The starting design is a nanobody modelled against an 8-oxo-dGTP diphosphatase from the Terrabacteria group. Residues are numbered sequentially along each chain, without an antibody numbering scheme.

Target: MIKKQINVVGAILINEGKILCAQRGEEKSLAYLWEFPGGKIETGETPRQALKRELSEELLIQVEVAEEIFETTTHNYDFGTVQLTTFICQLKQGSPILTEHIAIKWLEPSKLTSLDWAPADIPAVKKIQQIM

Starting design: QVQLVESGGGLVQAGGSLRLSCTASGRSLSSSAMAWFRQAPGKERDRVSAIMGFVSMKWYHDSVKGRFTISRDNAKNTVYLQMNSLKPEDTAVYYCAAFDFGSITPSDDDYYWGQGTQVTVSS

Structure prediction before any mutation:
Amino acid sequence: MIKKQINVVGAILINEGKILCAQRGEEKSLAYLWEFPGGKIETGETPRQALKRELSEELLIQVEVAEEIFETTTHNYDFGTVQLTTFICQLKQGSPILTEHIAIKWLEPSKLTSLDWAPADIPAVKKIQQIM
Amino acid sequence: QVQLVESGGGLVQAGGSLRLSCTASGRSLSSSAMAWFRQAPGKERDRVSAIMGFVSMKWYHDSVKGRFTISRDNAKNTVYLQMNSLKPEDTAVYYCAAFDFGSITPSDDDYYWGQGTQVTVSS
């Protein structure tokens, strides 16, 4: 059985030494798990363009996105295969405003494992903790 | 391929200072994370400090906070470790390390290591 592939981007958004973590809502797949905010790449977008758009839409912020990919992870869920590409981001304007997520937290790298992360996000979390 | 070359080690009395340098060649690491590790004889290699250049985020092991400062000069592709108020327990071989975020594979990233530089702090 061939499952569809879902290509998403996620922001490792850093401000004042802390990383933005966002919690998924009840009515979404992977409910209540934590993730790096982002979303699907749309037709005609680069991954970095998609990430800037998603953060503006979901959190009403402007960010600078690093040129290089931080981590790419493929994870098989019952609903499909997710390929998550993460980028380091720096907050340029605004403060996050919840529109779709039910909670956010700003955490130091050492505290990231205190949260229950969505499986596709875990490799990036581990890599952050190896570095910082 | 990235090559890392450390310099600035040596013998110093307790309370003294040293500045270590690590110059990268082969590729720019301006968006990469750089770190210093140290290994004393018979002990495991421990991370001392790290810097993520894109966002200027720095990390220090508790044993060196307030005494060591990591910094970066992107134009020279060089990372520094300023070590002040040195103690005999800081004696170790110090290694520079780099993560390369440019990997496009979904697997683990490679670490690049320098050869190390000896720091000896006498009483």

The nanobody sits on a largely hydrophobic patch. In CDR2, Met52, Phe54, Val55 and Met57 cover target strand residues including Ile14 and Ile88, while Trp59 lies against the target's terminal Met132. Ala33 of CDR1 and Phe99 and Phe101 of CDR3 gather around the target's helical Ile131, with Phe101 also reaching target Phe70. Framework Arg47 hydrogen-bonds to the target backbone from Gln130 to Met132. All structures and outcomes are computed, with each effect inferred by comparing predicted complexes rather than measured.

## Variant 1

Asp100→Pro is predicted to improve binding and gives the new working design. This CDR3 position goes from no steady contact to grazing target Lys127, and binder Ser31 gains contact with target Glu68. Proline may help by stiffening the loop between the binder's two phenylalanines.

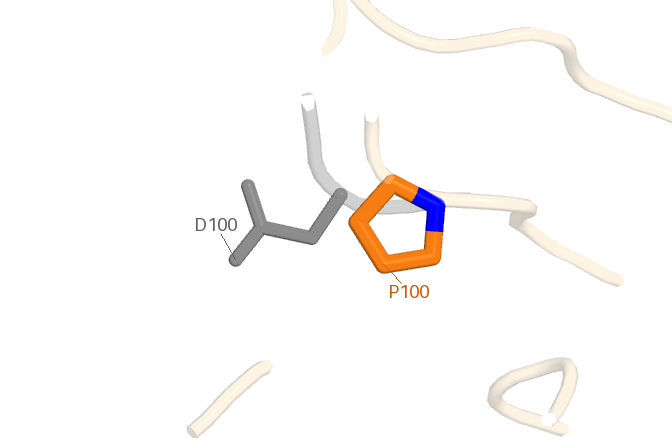
Asp100→Pro, with no target residue near enough to draw; close-ups show old side chains in gray, new ones in orange and target residues in blue. Throughout, dashed lines are the polar contacts of just the one model drawn; the text counts only contacts that most of the models share.

## Variant 2

Met52→Leu + Val55→Gly + Phe99→Leu + Asp109→Glu makes a far poorer predicted binder, with no reliable pose. The first three positions had supplied nonpolar contacts, including those to target Ile14, Ile88 and Ile131. Reshaping or shrinking them together may remove too much packing.

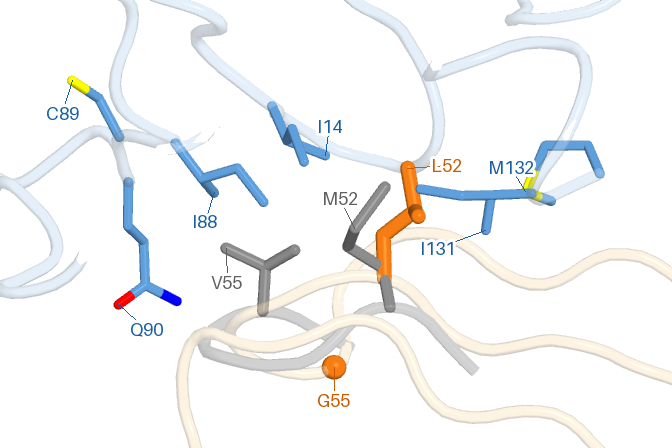
Met52→Leu and Val55→Gly, with target Ile14, Ile88, Ile131 and Met132.

## Variant 3

Met57→Asn + Lys58→Phe + Phe101→Trp + Ile104→Phe is predicted to be severely damaging, and the binder cannot be confidently placed. Asparagine puts a polar group where Met57 met target Ile14, Pro109 and Met132. Tryptophan may also be too large for the site Phe101 occupied against target Phe70 and Ile88.

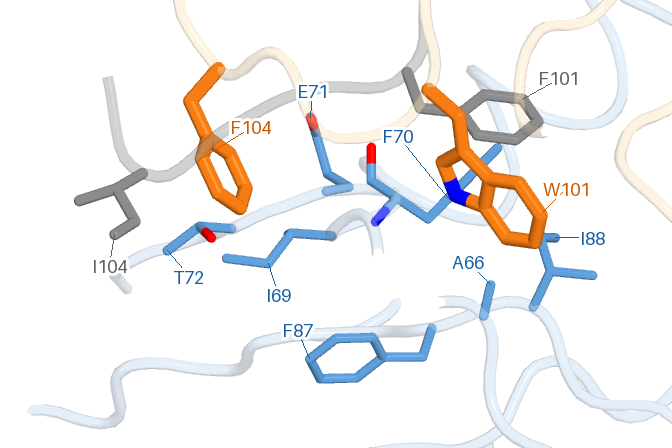
Phe101→Trp and Ile104→Phe laid onto the earlier pose, with target Ala66, Phe70 and Ile88.

## Variant 4

With Phe101→Tyr + Gly102→Ser + Asp109→Asn + Tyr111→Pro, predicted affinity is much lower. No dependable pose emerges, so explanations are tentative. Tyrosine brings a hydroxyl to the nonpolar site of Phe101, and proline cannot reproduce the hydrogen bond from Tyr111 to the backbone of target Gln130.

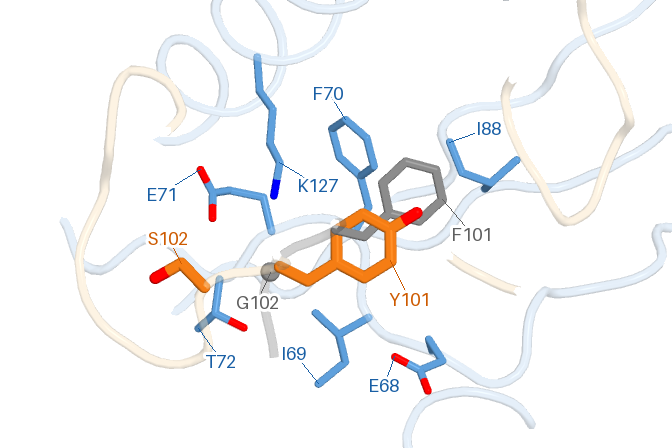
Phe101→Tyr and Gly102→Ser, with target Glu68, Phe70, Ile88 and Lys127.

## Variant 5

Met52→Leu + Phe54→Leu is predicted to impair binding greatly. Both leucines stay at the interface, but position 52 loses target Ile131 and position 54 loses target Val65. These modest losses do not fully explain so large an effect, and neither mutation is isolated.

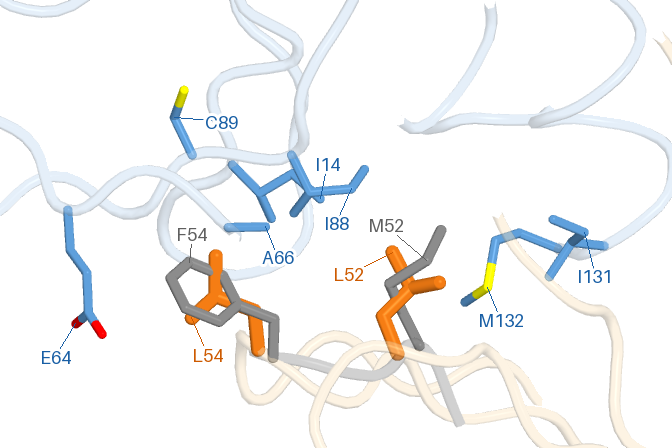
Phe54→Leu and Met52→Leu, with target Glu64, Ala66, Ile88 and Met132.

## Variant 6

Phe101→Val + Asp109→Ala yields a much poorer predicted binder. Valine gives up the ring's packing against target Phe70 and Ile88 and only brushes Glu68. Despite some new contacts elsewhere, binder Arg47 and Tyr111 each lose a hydrogen bond. Asp109 had little contact, making the missing ring the likelier cause.

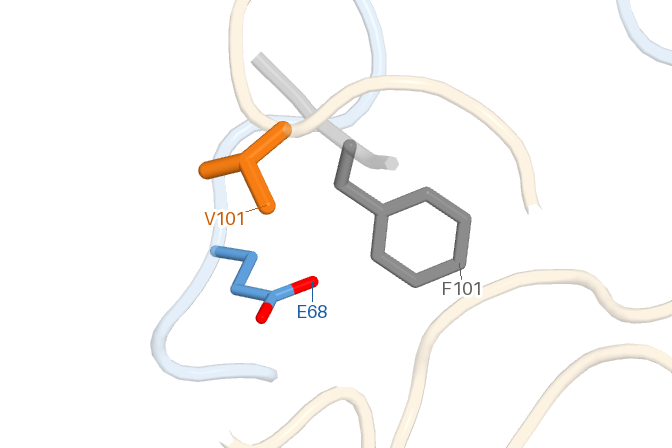
Phe101→Val, with the old binder laid onto the new pose, beside target Glu68.

## Variant 7

Predicted affinity is higher with Ala33→Val + Met57→Leu, and both are carried forward. Valine keeps target Ile131 and adds Met132, while leucine preserves the methionine's contacts with target Ile14, Gly17, Pro109 and Met132. Binder Pro106 also settles against target Gln130 and Ile131. Fuller nonpolar packing may outweigh the hydrogen bonds lost from binder Arg47 and Tyr111.

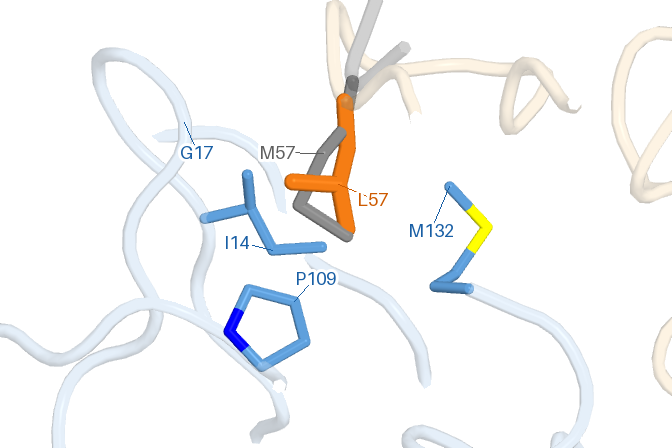
Met57→Leu, with target Ile14, Gly17, Pro109 and Met132.

## Variant 8

Leu29→Ile + Phe54→Leu + Val55→Gly + Pro106→Glu is predicted to be highly damaging and leaves the pose uncertain. Two CDR2 side chains that covered target Ile88 shrink, and a charge replaces the proline beside target Ile131. Leu29 had no steady contact. The responsible mutation cannot be identified here.

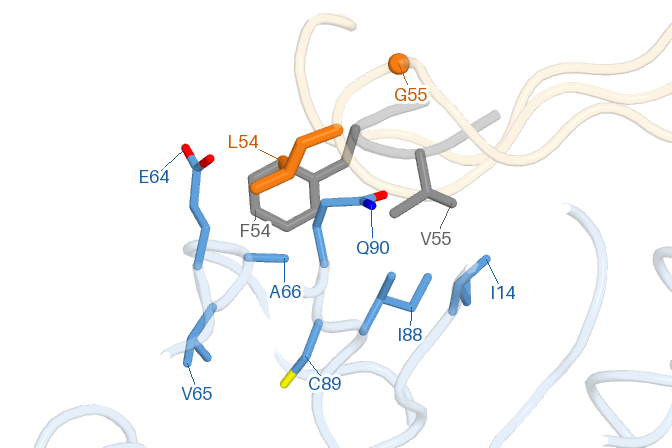
Phe54→Leu and Val55→Gly, with target Ile14, Ala66, Ile88 and Gln90.

## Variant 9

For Ser56→Gln + Leu57→Asn + Trp59→Met + Pro100→Asn, predicted affinity is far lower, without a convincing pose. Leu57 and Trp59 both lay against target Met132, so the variant probably thins its hydrophobic cover. It also removes the proline that helped in variant 1.

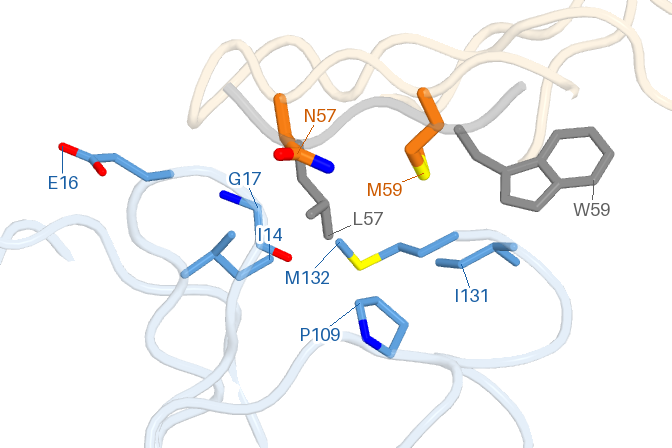
Leu57→Asn and Trp59→Met, with target Ile14, Pro109 and Met132.

## Variant 10

Ser31→Asp + Phe54→Leu + Val55→Gly + Lys58→Thr is predicted to be advantageous and becomes the working design. Asp31 adds hydrogen bonds to the backbone of target Glu67 and Glu68, despite the nearby like charge of Glu68. Leu54 trades target Val65 for Gln90, and Thr58 remains peripheral.

Gly55 surrenders the valine's packing, but binder Met52 now reaches target Ile14, and Ser56 forms a main-chain hydrogen bond with target Gly17. Glycine may let CDR2 settle closer. Leu54 and Gly55 both appeared in poorer variants, so their effect seems to depend on the accompanying mutations.

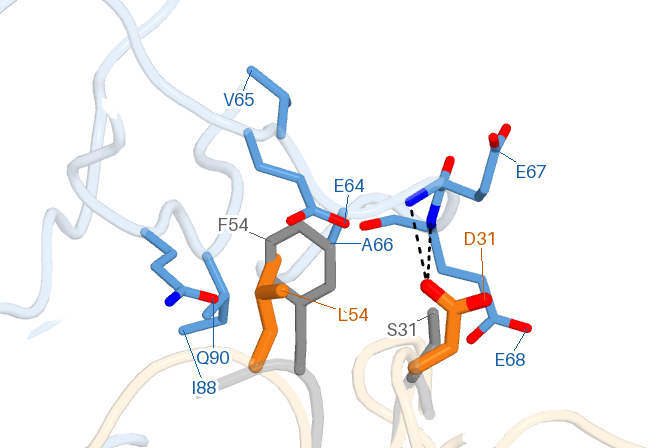
Phe54→Leu and Ser31→Asp, with target Glu64, Glu67, Glu68 and Ile88.

## Variant 11

Asp31→Tyr + Val33→Leu + Gly102→Ala + Ser103→Val is predicted to impair binding sharply. Tyr31 bonds to target Glu64 in place of the Glu67–Glu68 backbone, and Leu33 loses target Met132. Binder Leu54 loses target Glu64 and Ala66, suggesting that the tyrosine crowds it. Val103 retains the main-chain bond to target Lys127.

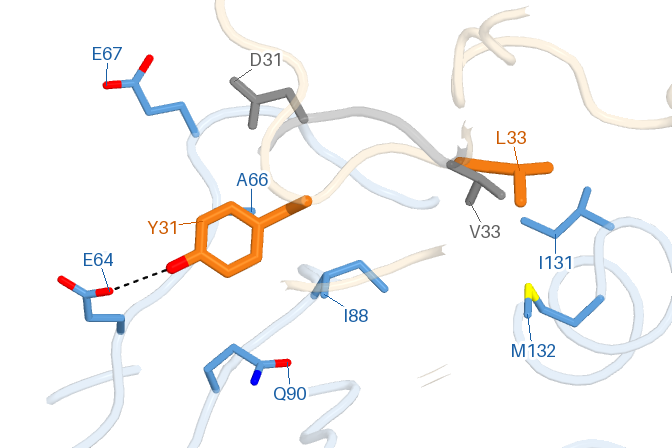
Asp31→Tyr and Val33→Leu, with target Glu64, Ala66, Ile131 and Met132.

## Variant 12

Leu29→Ile alone gives a far poorer predicted binder with no trustworthy pose. Leu29 has no steady target contact, so the interface offers no direct explanation. Branching next to the backbone may disturb the shape of CDR1, which could also have contributed in variant 8.

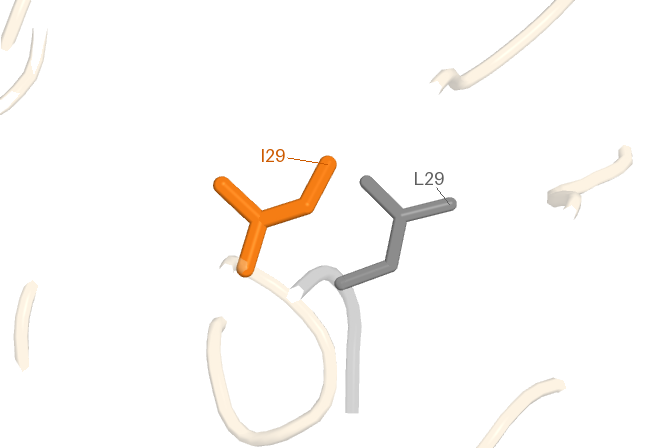
Leu29→Ile, with no target residue close enough to be drawn.

## Variant 13

Predicted affinity is much lower with Asp31→Glu + Leu54→Tyr + Gly55→Pro + Phe101→Ile. Glu31 loses the backbone hydrogen bonds yet remains near the negative charge of target Glu68. Tyr54 and Ile101 both lose target Ala66 and Ile88, and Pro55 rests on Gln90. New hydrogen bonds from binder Arg47 apparently cannot compensate.

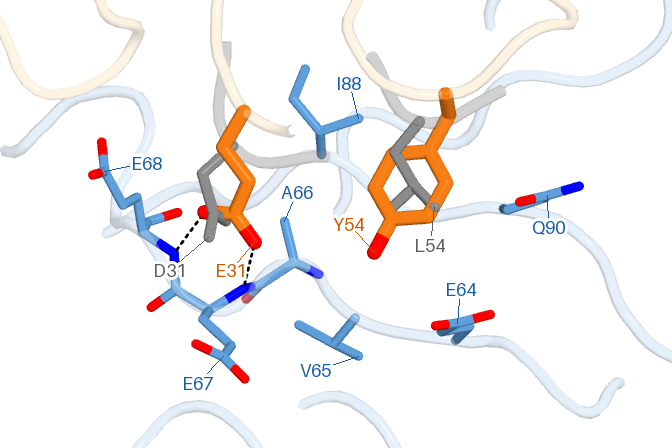
Leu54→Tyr and Asp31→Glu, with target Glu64, Glu68, Ile88 and Gln90.

## Variant 14

Val33→Pro is predicted to be very damaging. Proline keeps target Ile131 but exchanges Met132 for Phe70. Binder Ser56 loses its bond to target Gly17, and Phe101 loses target Ala66. One mutation thus affects both other CDRs, suggesting that valine helps set how the whole binder sits.

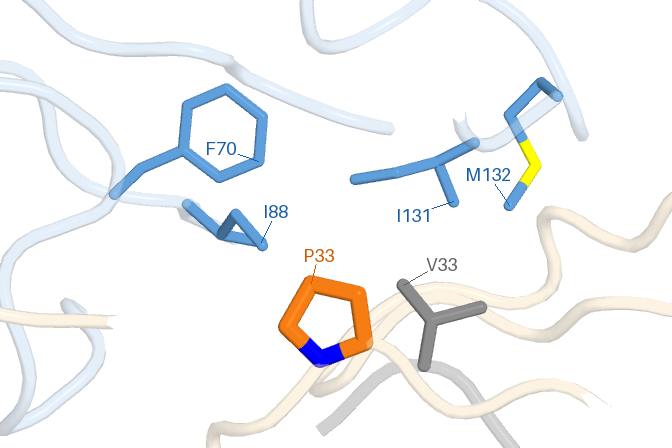
Val33→Pro, with target Phe70, Ile88, Ile131 and Met132.

## Variant 15

Ile51→Met + Leu54→Gln + Ser56→Met + Ser103→Phe is a much poorer predicted binder. Polar Gln54 abandons the leucine's packing and only skims target Gln90. Met56 contacts target Glu16 but loses the bond to Gly17. Contacts at binder positions 51 and 103 are unchanged, pointing to the other two mutations.

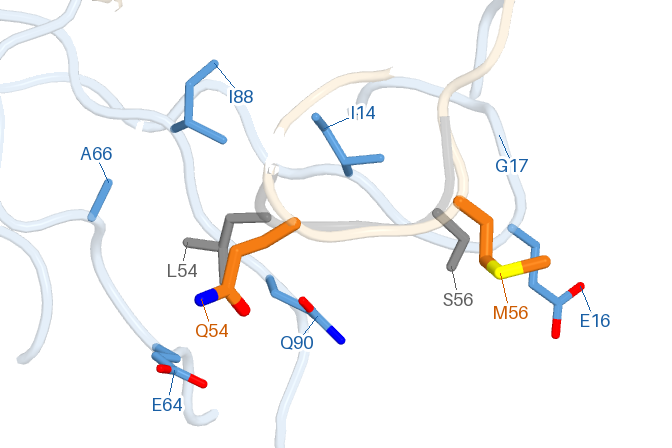
Leu54→Gln and Ser56→Met, with target Glu16, Gly17, Ile88 and Gln90.

## Variant 16

Asp31→Glu + Gly55→Phe + Ser56→Arg + Leu57→Ile is predicted to impair binding severely, and no pose can be assigned with confidence. Bulky side chains replace small ones where CDR2 approached target Ile14 and Gly17, possibly causing crowding. The aspartate that bonded to the target backbone is also lengthened again.

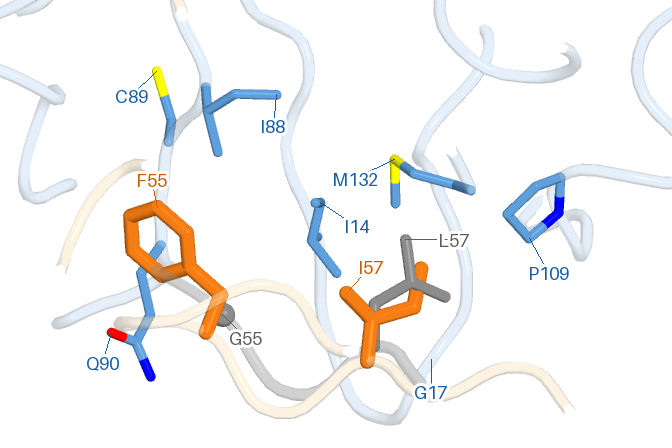
Leu57→Ile and Gly55→Phe, with target Ile14, Gly17, Gln90 and Met132.

## Variant 17

Gly102→Ser + Ser103→Ala + Ile104→Pro + Tyr111→Trp makes a better predicted binder, and all four mutations join the working design. Where glycine only grazed the target, Ser102 hydrogen-bonds to target Glu68 through both its main chain and its side chain. Ala103 keeps the bond to target Lys127, Pro104 scarcely reaches that residue, and Trp111 has no steady contact. The serine's bonds are a plausible source of the gain, although it is not isolated and also appeared in variant 4.

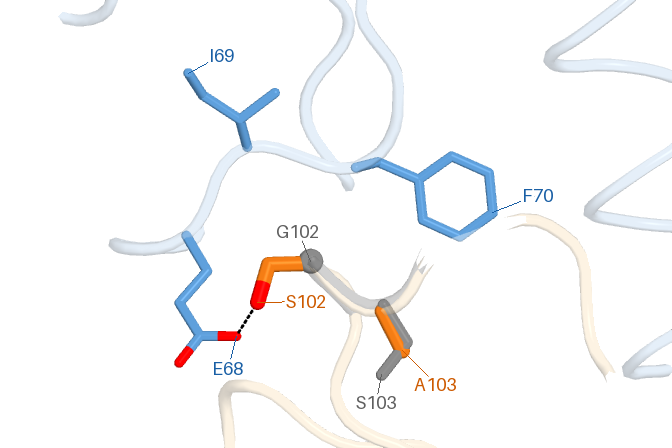
Gly102→Ser and Ser103→Ala, with target Glu68, Ile69 and Phe70.

## Variant 18

With Met52→Leu + Ser56→Gly, predicted affinity is lower. Leu52 retains target Ile14, Ile88 and Met132, but Gly56 loses the bond to target Gly17, perhaps through added flexibility. Binder Ser102 also loses its main-chain bond to target Glu68.

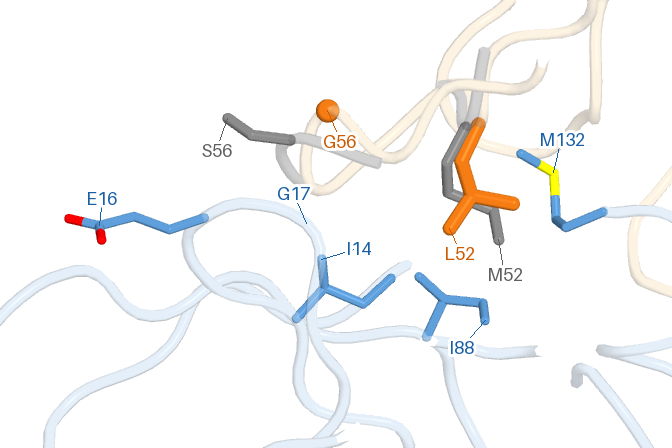
Met52→Leu and Ser56→Gly, with target Ile14, Gly17, Ile88 and Met132.

## Final design and target preferences

Variant 17 is the best overall, combining its own mutations with those of variants 1, 7 and 10. Its predicted affinity is far higher than that of the starting design, and its interface is modelled with confidence.

Final design: QVQLVESGGGLVQAGGSLRLSCTASGRSLSDSVMAWFRQAPGKERDRVSAIMGLGSLTWYHDSVKGRFTISRDNAKNTVYLQMNSLKPEDTAVYYCAAFPFSAPTPSDDDWYWGQGTQVTVSS

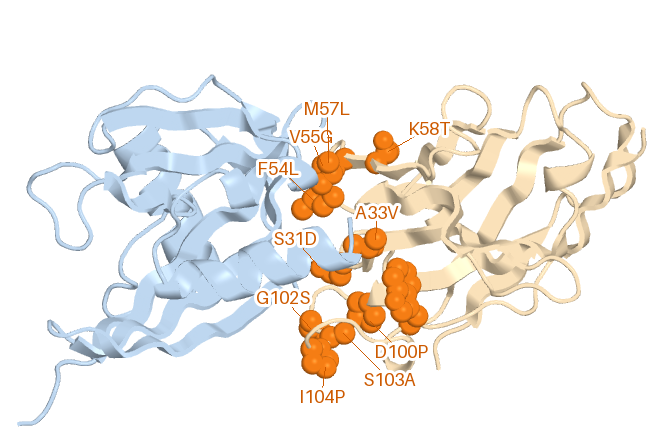
The final complex, with the target pale blue, the binder pale orange and side chains that differ from the start as orange spheres.

The predictions favor closely fitted nonpolar side chains over target Ile14, Phe70, Ile88, Ile131 and Met132. Binder Val33, Met52, Leu54, Leu57 and Phe101 supply these, supported by Trp59, Phe99 and Pro106. Every variant replacing Met52 or Phe101 is a poorer predicted binder, though each also carries other mutations.

Around this patch, the predictions favor small residues that make hydrogen bonds. Binder Asp31 and Ser102 engage the target's Glu67–Glu68 loop, where binder Arg27 also forms a salt bridge with Glu68. The main chains of binder Gly55, Ser56 and Ala103 bond to target Gln90, Gly17 and Lys127, respectively. Away from direct packing, the predictions favor proline at binder position 100 and leucine at 29.

The clearest changes to avoid are Leu29→Ile and Val33→Pro, each predicted to be highly damaging alone. Combined mutations also argue, less directly, against polar side chains at binder positions 54 and 57, bulky ones at 55 and 56, and anything longer than aspartate at 31.